# Reading a Charged and Greasy Surface: Lessons from One Binder

What does a binder meet when it settles on electron transfer flavoprotein regulatory factor 1, here from the duck family, Anatidae? It meets a helical surface of two characters. One is greasy, built from leucines, phenylalanines and tyrosines. The other is basic, studded with arginines and a lysine that invite negative charge.

The target, which may be one domain of the full protein: GRMASSLRGEVLNLYKNLLYLGREYPKGADYFRSRLKAAFLKNKDVKDPEKIKQLIARGEFVIKELEALYFLRKYRAMKQRYYDDKE

The binder we begin with, a 92-residue minibinder: MDKEKVLKFVDDMLEIIDKAEKSSDEEPYVEQLAQLLIELAMDLTMLDEPNEDVKEALSLRKEIVRKLYEPLDERVRAEIRAILERIREIAQ

How does this binder cover that surface? It uses two of its helices. On helix 2, the binder's E26, E27, E31, E39 and D43 pair with the target's arginines R76, R73 and R35, while I38, A41 and M42 sit against greasy residues such as F61, V62, L66 and L69. On helix 3, the binder's L68 and Y69 cover the target's F71, L72 and Y75, and R61 pairs with the target's one acid here, E65.

Each variant below is compared with the template, the best design so far. Structures and outcomes alike are computed: we hear of predicted shifts in binding, and nobody has measured them.

## 1. Positions 30 and 42

Suppose someone swaps in V to E at position 30 and M to L at position 42, both on helix 2. In the template, V30 lies against the target's R76, and M42 reaches Y25, F32, R35 and V62. Would that be an upgrade for binding?

No, a large predicted downgrade, and the template stays. E30 still touches R76, but the binder's E26 and E27 both lose their salt bridges to that arginine. L42 keeps Y25, F32 and R35 and gives up V62. Perhaps a third acid crowds an arginine that already has two partners, though the pair of substitutions hides which one does the harm.

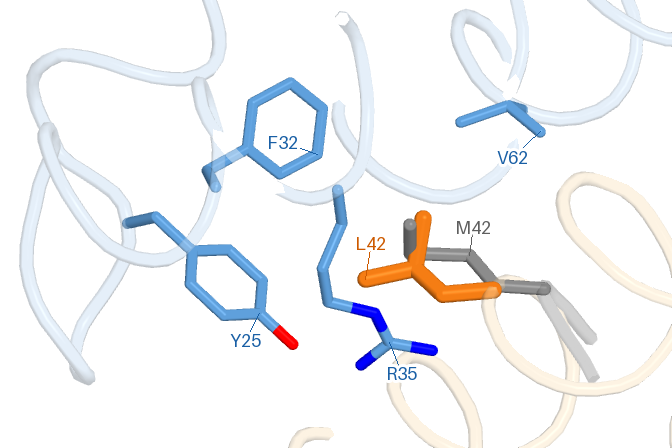
Position 42 with the old M in gray and the new L in orange, near the target's Y25, F32, R35 and V62 in blue. These views use one predicted model apiece and draw its polar contacts as dashes; some don't hold up in repeat predictions, and the text doesn't count them.

## 2. Positions 26 and 69

What do E to Q at position 26 and Y to E at position 69 do to the binding of the binder? E26 on helix 2 holds a salt bridge with the target's R76. Y69, at the end of helix 3, covers F71, L72 and Y75.

Together they impair it badly, by prediction, so the template is kept. Q26 has no lasting contact with the target, and E69 only grazes L72. A charged side chain probably fits poorly against such a greasy patch, and a neutral one cannot form the lost salt bridge. How the damage divides between the two remains open.

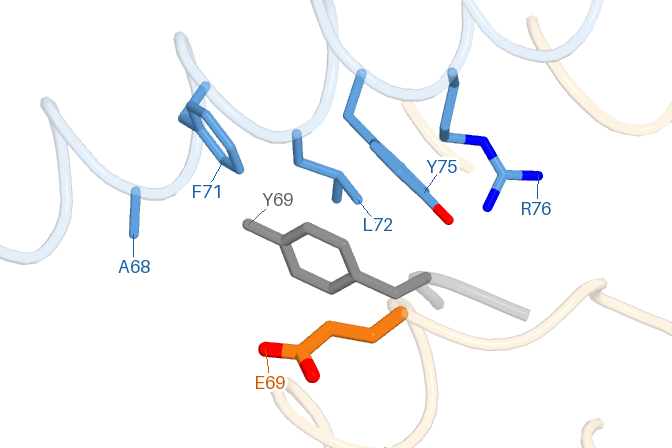
Position 69 with Y replaced by E, near the target's A68, F71, L72, Y75 and R76.

## 3. Position 72

Is binding to the target enhanced by the L to V variant at position 72? This is the binder's own L72, in a loop, and it has no lasting contact with the target.

No, it is essentially unaltered in the prediction, and the template stands. V72 touches nothing on the target either. A few contacts shift elsewhere, but a small greasy residue replacing another away from the interface would be expected to matter little.

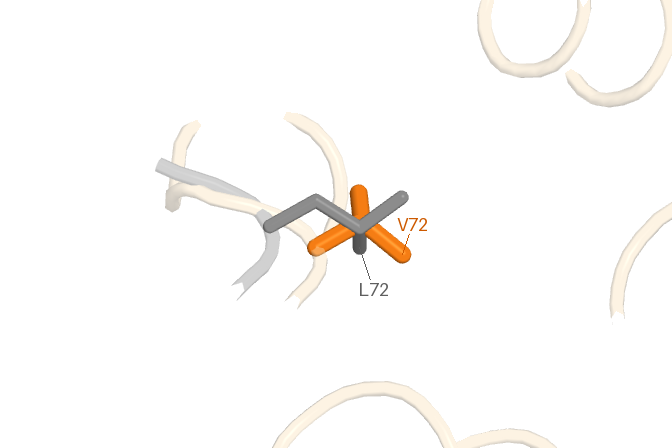
Position 72 with L replaced by V, where no target residue is close enough to be drawn.

## 4. Positions 35 and 65

Now take Q to T at position 35 and V to F at position 65. Q35, on helix 2, rests on the target's P26 and K27. V65, on helix 3, has no lasting contact. Is the target predicted to be bound less tightly?

No, more tightly, according to the prediction, and this variant becomes the template. T35 now touches Y25 and K27, while F65 reaches A68 and L72. The likely gain is a large aromatic ring covering greasy surface that valine left alone, but the two substitutions arrive together, so neither can claim the credit.

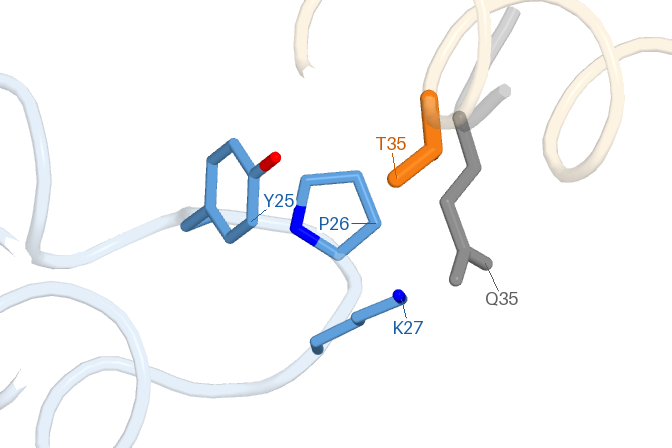
Position 35 with Q replaced by T, near the target's Y25, P26 and K27.

## 5. Position 39

Suppose someone swaps in E to L at position 39, in the middle of helix 2. E39 is a busy residue: it hydrogen-bonds to the target's Y25 and Y31 and forms salt bridges with K27 and R35. Would leucine be an upgrade?

No, a severe downgrade in the prediction, and the template is unchanged. L39 still lies against Y25 and Y31, but the hydrogen bonds and salt bridges are gone. With only one substitution made, the inference is fairly clean: leucine can offer grease here, but neither charge nor hydrogen bonding.

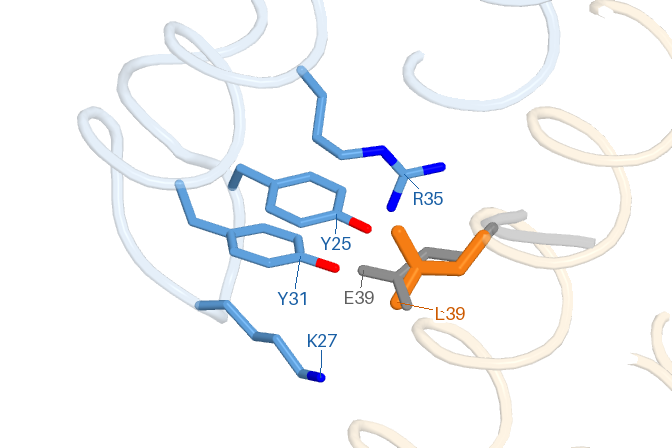
Position 39 with E replaced by L, near the target's Y25, K27, Y31 and R35.

## 6. Position 46

What does M to E at position 46 do to binding? M46 sits toward the end of helix 2, and only brushes the target's K42 and R58.

It enhances binding, the prediction says, and the variant is carried forward as the new template. E46 makes light contact too, now with R35 as well as K42 and R58. All three are basic, so a negative charge nearby is probably more welcome than a neutral methionine, even without a close grip.

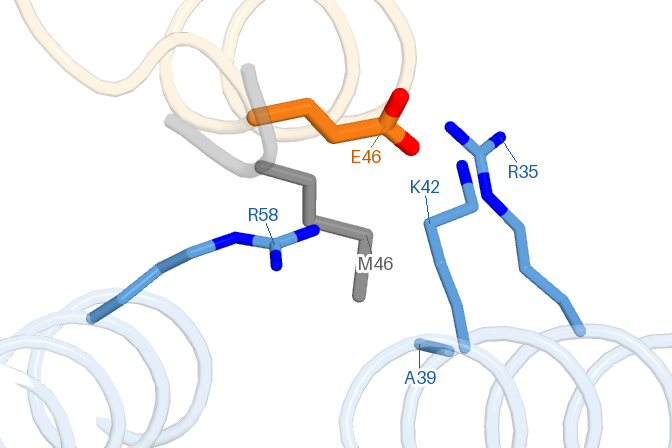
Position 46 with M replaced by E, near the target's R35, A39, K42 and R58.

## 7. Positions 31 and 65

Is binding enhanced by E to F at position 31 together with F to R at position 65? E31, on helix 2, touches the target's P26 and holds a salt bridge with R73. F65, on helix 3, covers A68 and L72.

No, it is plainly diminished in the prediction, and the template remains. F31 lies against R73 without the salt bridge. R65 finds a salt bridge with the target's E65 but leaves the greasy contacts behind. One plausible reading is that each position has received the chemistry that suits the other sort of surface, though the variant cannot say which swap costs more.

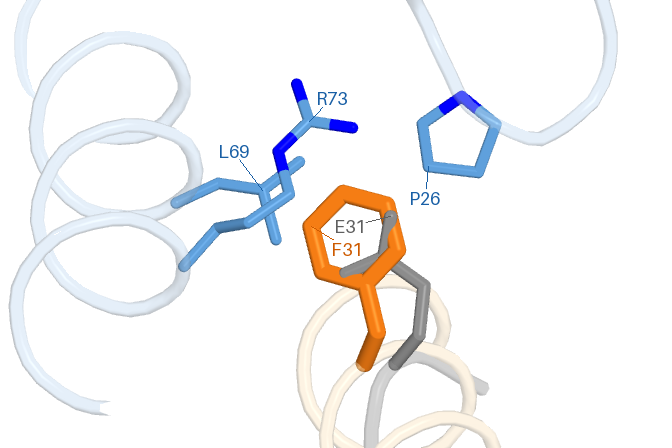
Position 31 with E replaced by F, near the target's P26, L69 and R73.

## 8. Positions 38 and 47

Consider I to T at position 38 and L to E at position 47, both on helix 2. I38 lies on the target's E65, L66 and L69; L47 has no lasting contact. Would the prediction have the target held less tightly?

No, more tightly, as predicted, and this variant becomes the template. Do the contacts tell us why? Hardly. T38 touches Y25, E65, L66 and L69 only lightly, and E47 still touches nothing for long. E39 does gain contact with Y25, but that is a thin basis for an explanation, and the two substitutions cannot be separated.

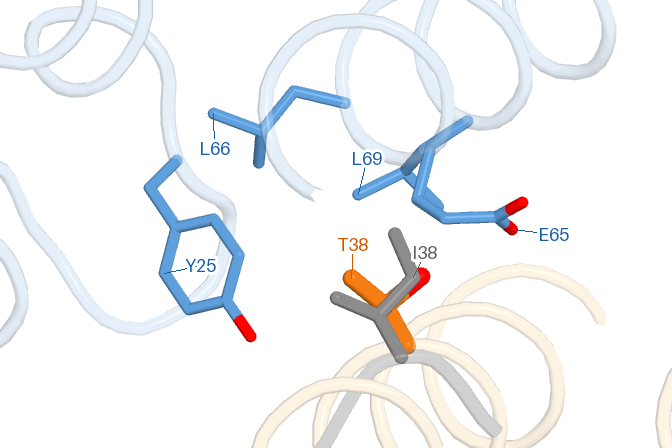
Position 38 with I replaced by T, near the target's Y25, E65, L66 and L69.

## 9. Position 34

Suppose someone swaps in A to M at position 34. A34, on helix 2, just grazes the target's L69 and L72, so there seems to be room for something longer. An upgrade?

No, more of a wash in the prediction, and the template holds. M34 does spread over L69, L72, R73 and R76. Yet the binder's L68 loses its contact with L72, so the new contact may partly replace an old one. More touching is not automatically tighter predicted binding.

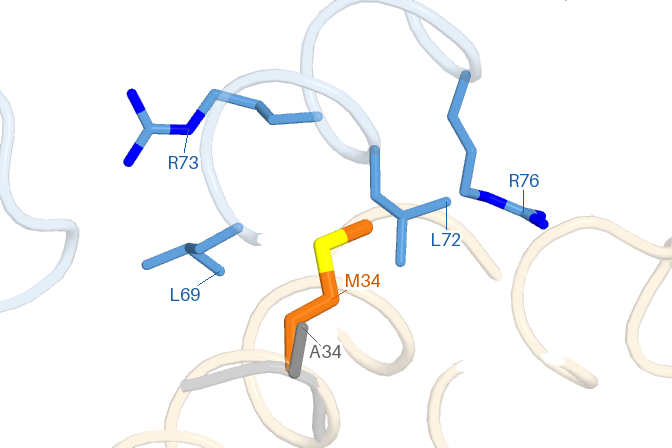
Position 34 with A replaced by M, near the target's L69, L72, R73 and R76.

## 10. Positions 35 and 47

What do T to V at position 35 and E to Q at position 47 do to binding? T35 touches the target's Y25, P26 and K27, while E47 has no lasting contact.

They leave predicted binding about where it was, and the template stays. V35 keeps P26 and K27 but loses Y25, and the backbone at Q47 gains a hydrogen bond to R58. Threonine and valine are similar in size, which may be why position 35 accepts either.

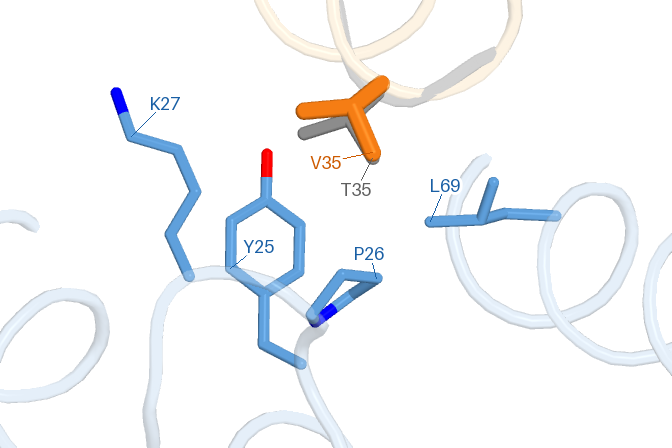
Position 35 with T replaced by V, near the target's Y25, P26, K27 and L69.

## 11. Position 27

Is binding enhanced by the E to D variant at position 27? E27, on helix 2, forms a salt bridge with the target's R76. Aspartate carries the same charge on a shorter side chain.

No, it is essentially unaltered, by prediction, and the template stays. D27 forms the same salt bridge with R76, so keeping the charge probably matters more here than the difference in length.

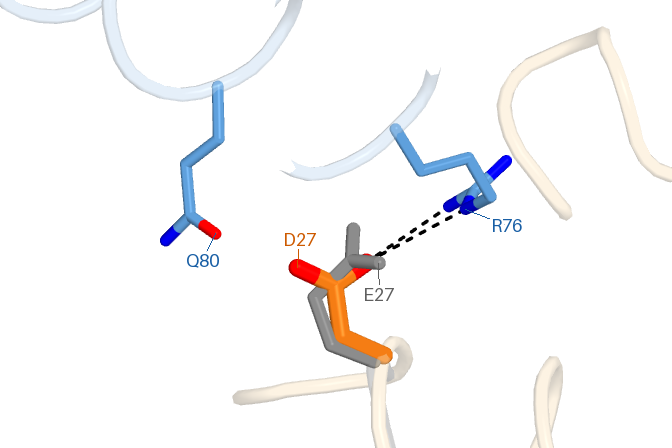
Position 27 with E replaced by D, near the target's R76 and Q80.

## 12. Position 31

Is the target predicted to be bound less tightly after the same shortening, E to D, at position 31? There E31 touches the target's P26 and forms a salt bridge with R73.

No, about equally tightly, the prediction suggests, and the template is kept. D31 lets go of P26 but holds its salt bridge with R73. The preserved charge pairing likely accounts for the small effect.

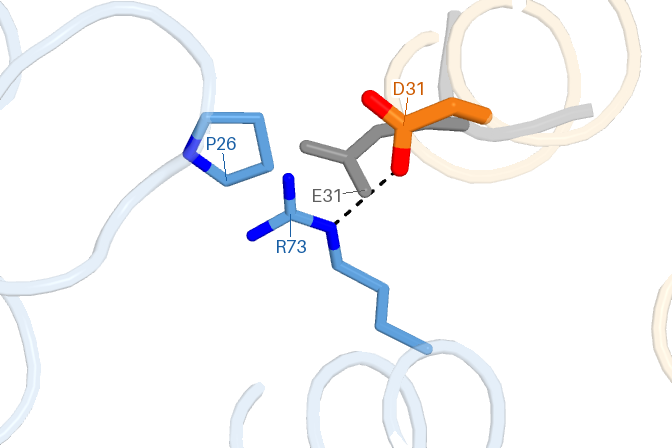
Position 31 with E replaced by D, near the target's P26 and R73.

## 13. Position 69

Suppose someone swaps in Y to A at position 69, removing a whole aromatic ring from the end of helix 3. Y69 lies on the target's L72 and Y75. Upgrade or downgrade?

Neither: the prediction calls it a wash, and the template stands. A69 still touches Y75, and its backbone gains a hydrogen bond to K79. The ring therefore seems dispensable, perhaps because a small, uncharged residue is still at ease beside greasy surface.

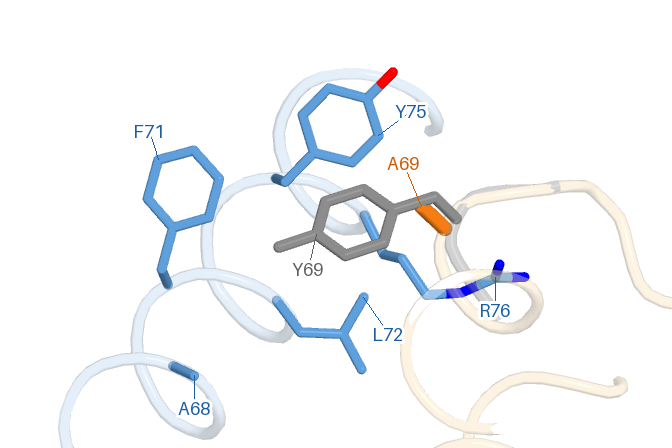
Position 69 with Y replaced by A, near the target's A68, F71, L72, Y75 and R76.

## 14. Positions 39 and 65

What do E to A at position 39 and F to W at position 65 do to binding? E39 touches and hydrogen-bonds to the target's Y25 and Y31 and forms a salt bridge with R35. F65 covers A68, L69 and L72.

They impair it severely, in the prediction, and the template is retained. W65 keeps all three of its predecessor's contacts, whereas A39 merely grazes Y25 and R35. The loss of E39's polar contacts is the likelier cause, in line with the leucine variant, although tryptophan's share is not isolated.

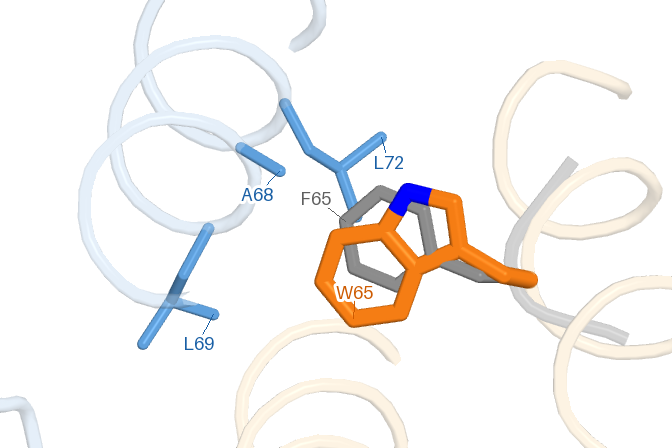
Position 65 with F replaced by W, near the target's A68, L69 and L72.

## 15. Positions 27 and 39

Is binding enhanced by E to Q at position 27 with E to M at position 39? E27 holds its salt bridge with the target's R76, and E39 its hydrogen bonds to Y25 and Y31 and its salt bridge with R35.

No, it is greatly diminished, as predicted, and the template stays. Q27 hydrogen-bonds to R76 and Q80, so it is still engaged. M39 touches only K27. Methionine, like leucine, cannot replace the charge of glutamate, which probably explains much of the loss, though Q27 may contribute.

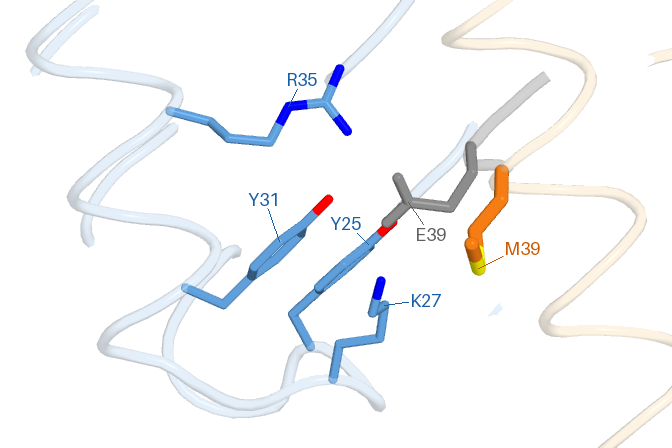
Position 39 with E replaced by M, near the target's Y25, K27, Y31 and R35.

## 16. Positions 47 and 69

Does the prediction loosen the binder's hold after E to D at position 47 and Y to W at position 69? E47 has no lasting contact, and Y69 lies on the target's L72 and Y75.

No, the hold is about equally tight, by prediction, and the template is unchanged. D47 also stays clear of the target, while W69 adds F71 to L72 and Y75. The larger ring suits the greasy patch, but the extra contact brings no clear predicted benefit.

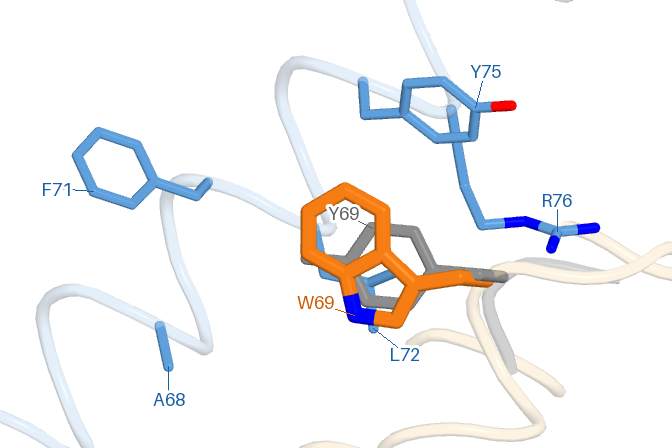
Position 69 with Y replaced by W, near the target's A68, F71, L72, Y75 and R76.

## What this target wants from a binder

The best design is therefore the template set at positions 38 and 47, which also carries T35, F65 and E46. It is predicted to bind far better than the starting binder: MDKEKVLKFVDDMLEIIDKAEKSSDEEPYVEQLATLLTELAMDLTEEDEPNEDVKEALSLRKEIFRKLYEPLDERVRAEIRAILERIREIAQ

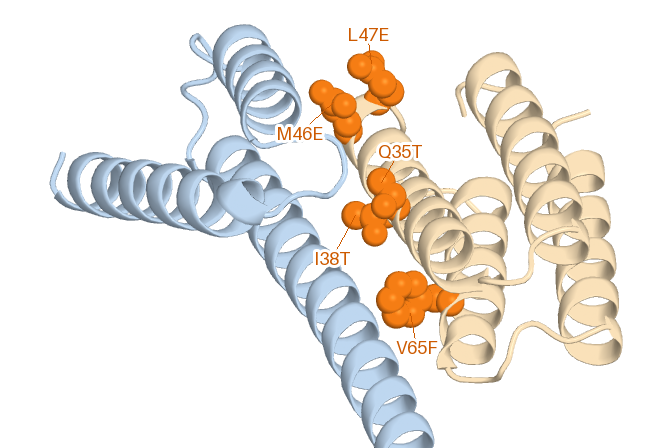
The whole final complex, with the target in pale blue, the binder in pale orange and the side chains that differ from the start as orange spheres.

So what do the predictions favor? Above all, a glutamate at position 39, facing the target's Y25, Y31 and R35. Leucine alone costs a great deal there, and alanine and methionine fare as badly in company with other substitutions. Around it, they favor negative charge facing basic residues: an acid at 27 for R76, an acid at 31 for R73, and glutamate at 46 near R35, K42 and R58. At 27 and 31, aspartate serves about as well as glutamate.

Against the target's A68, L69 and L72, an aromatic residue at 65 looks suitable, though phenylalanine's gain is shared with T35 and arginine's loss with F31. Position 69 is tolerant: tyrosine, alanine and tryptophan come out alike, while glutamate appears only in a variant that fails badly alongside Q26. Position 35 accepts threonine or valine.

What should be avoided? Greasy side chains at 39, first of all. More tentatively, a charge pressed against the greasy patch, and an extra acid at 30, where R76 is already served. Nor do the predictions reward filling space for its own sake, as methionine at 34 shows. The benefit of T38 and E47 remains unexplained, and is best treated as an observation rather than a rule.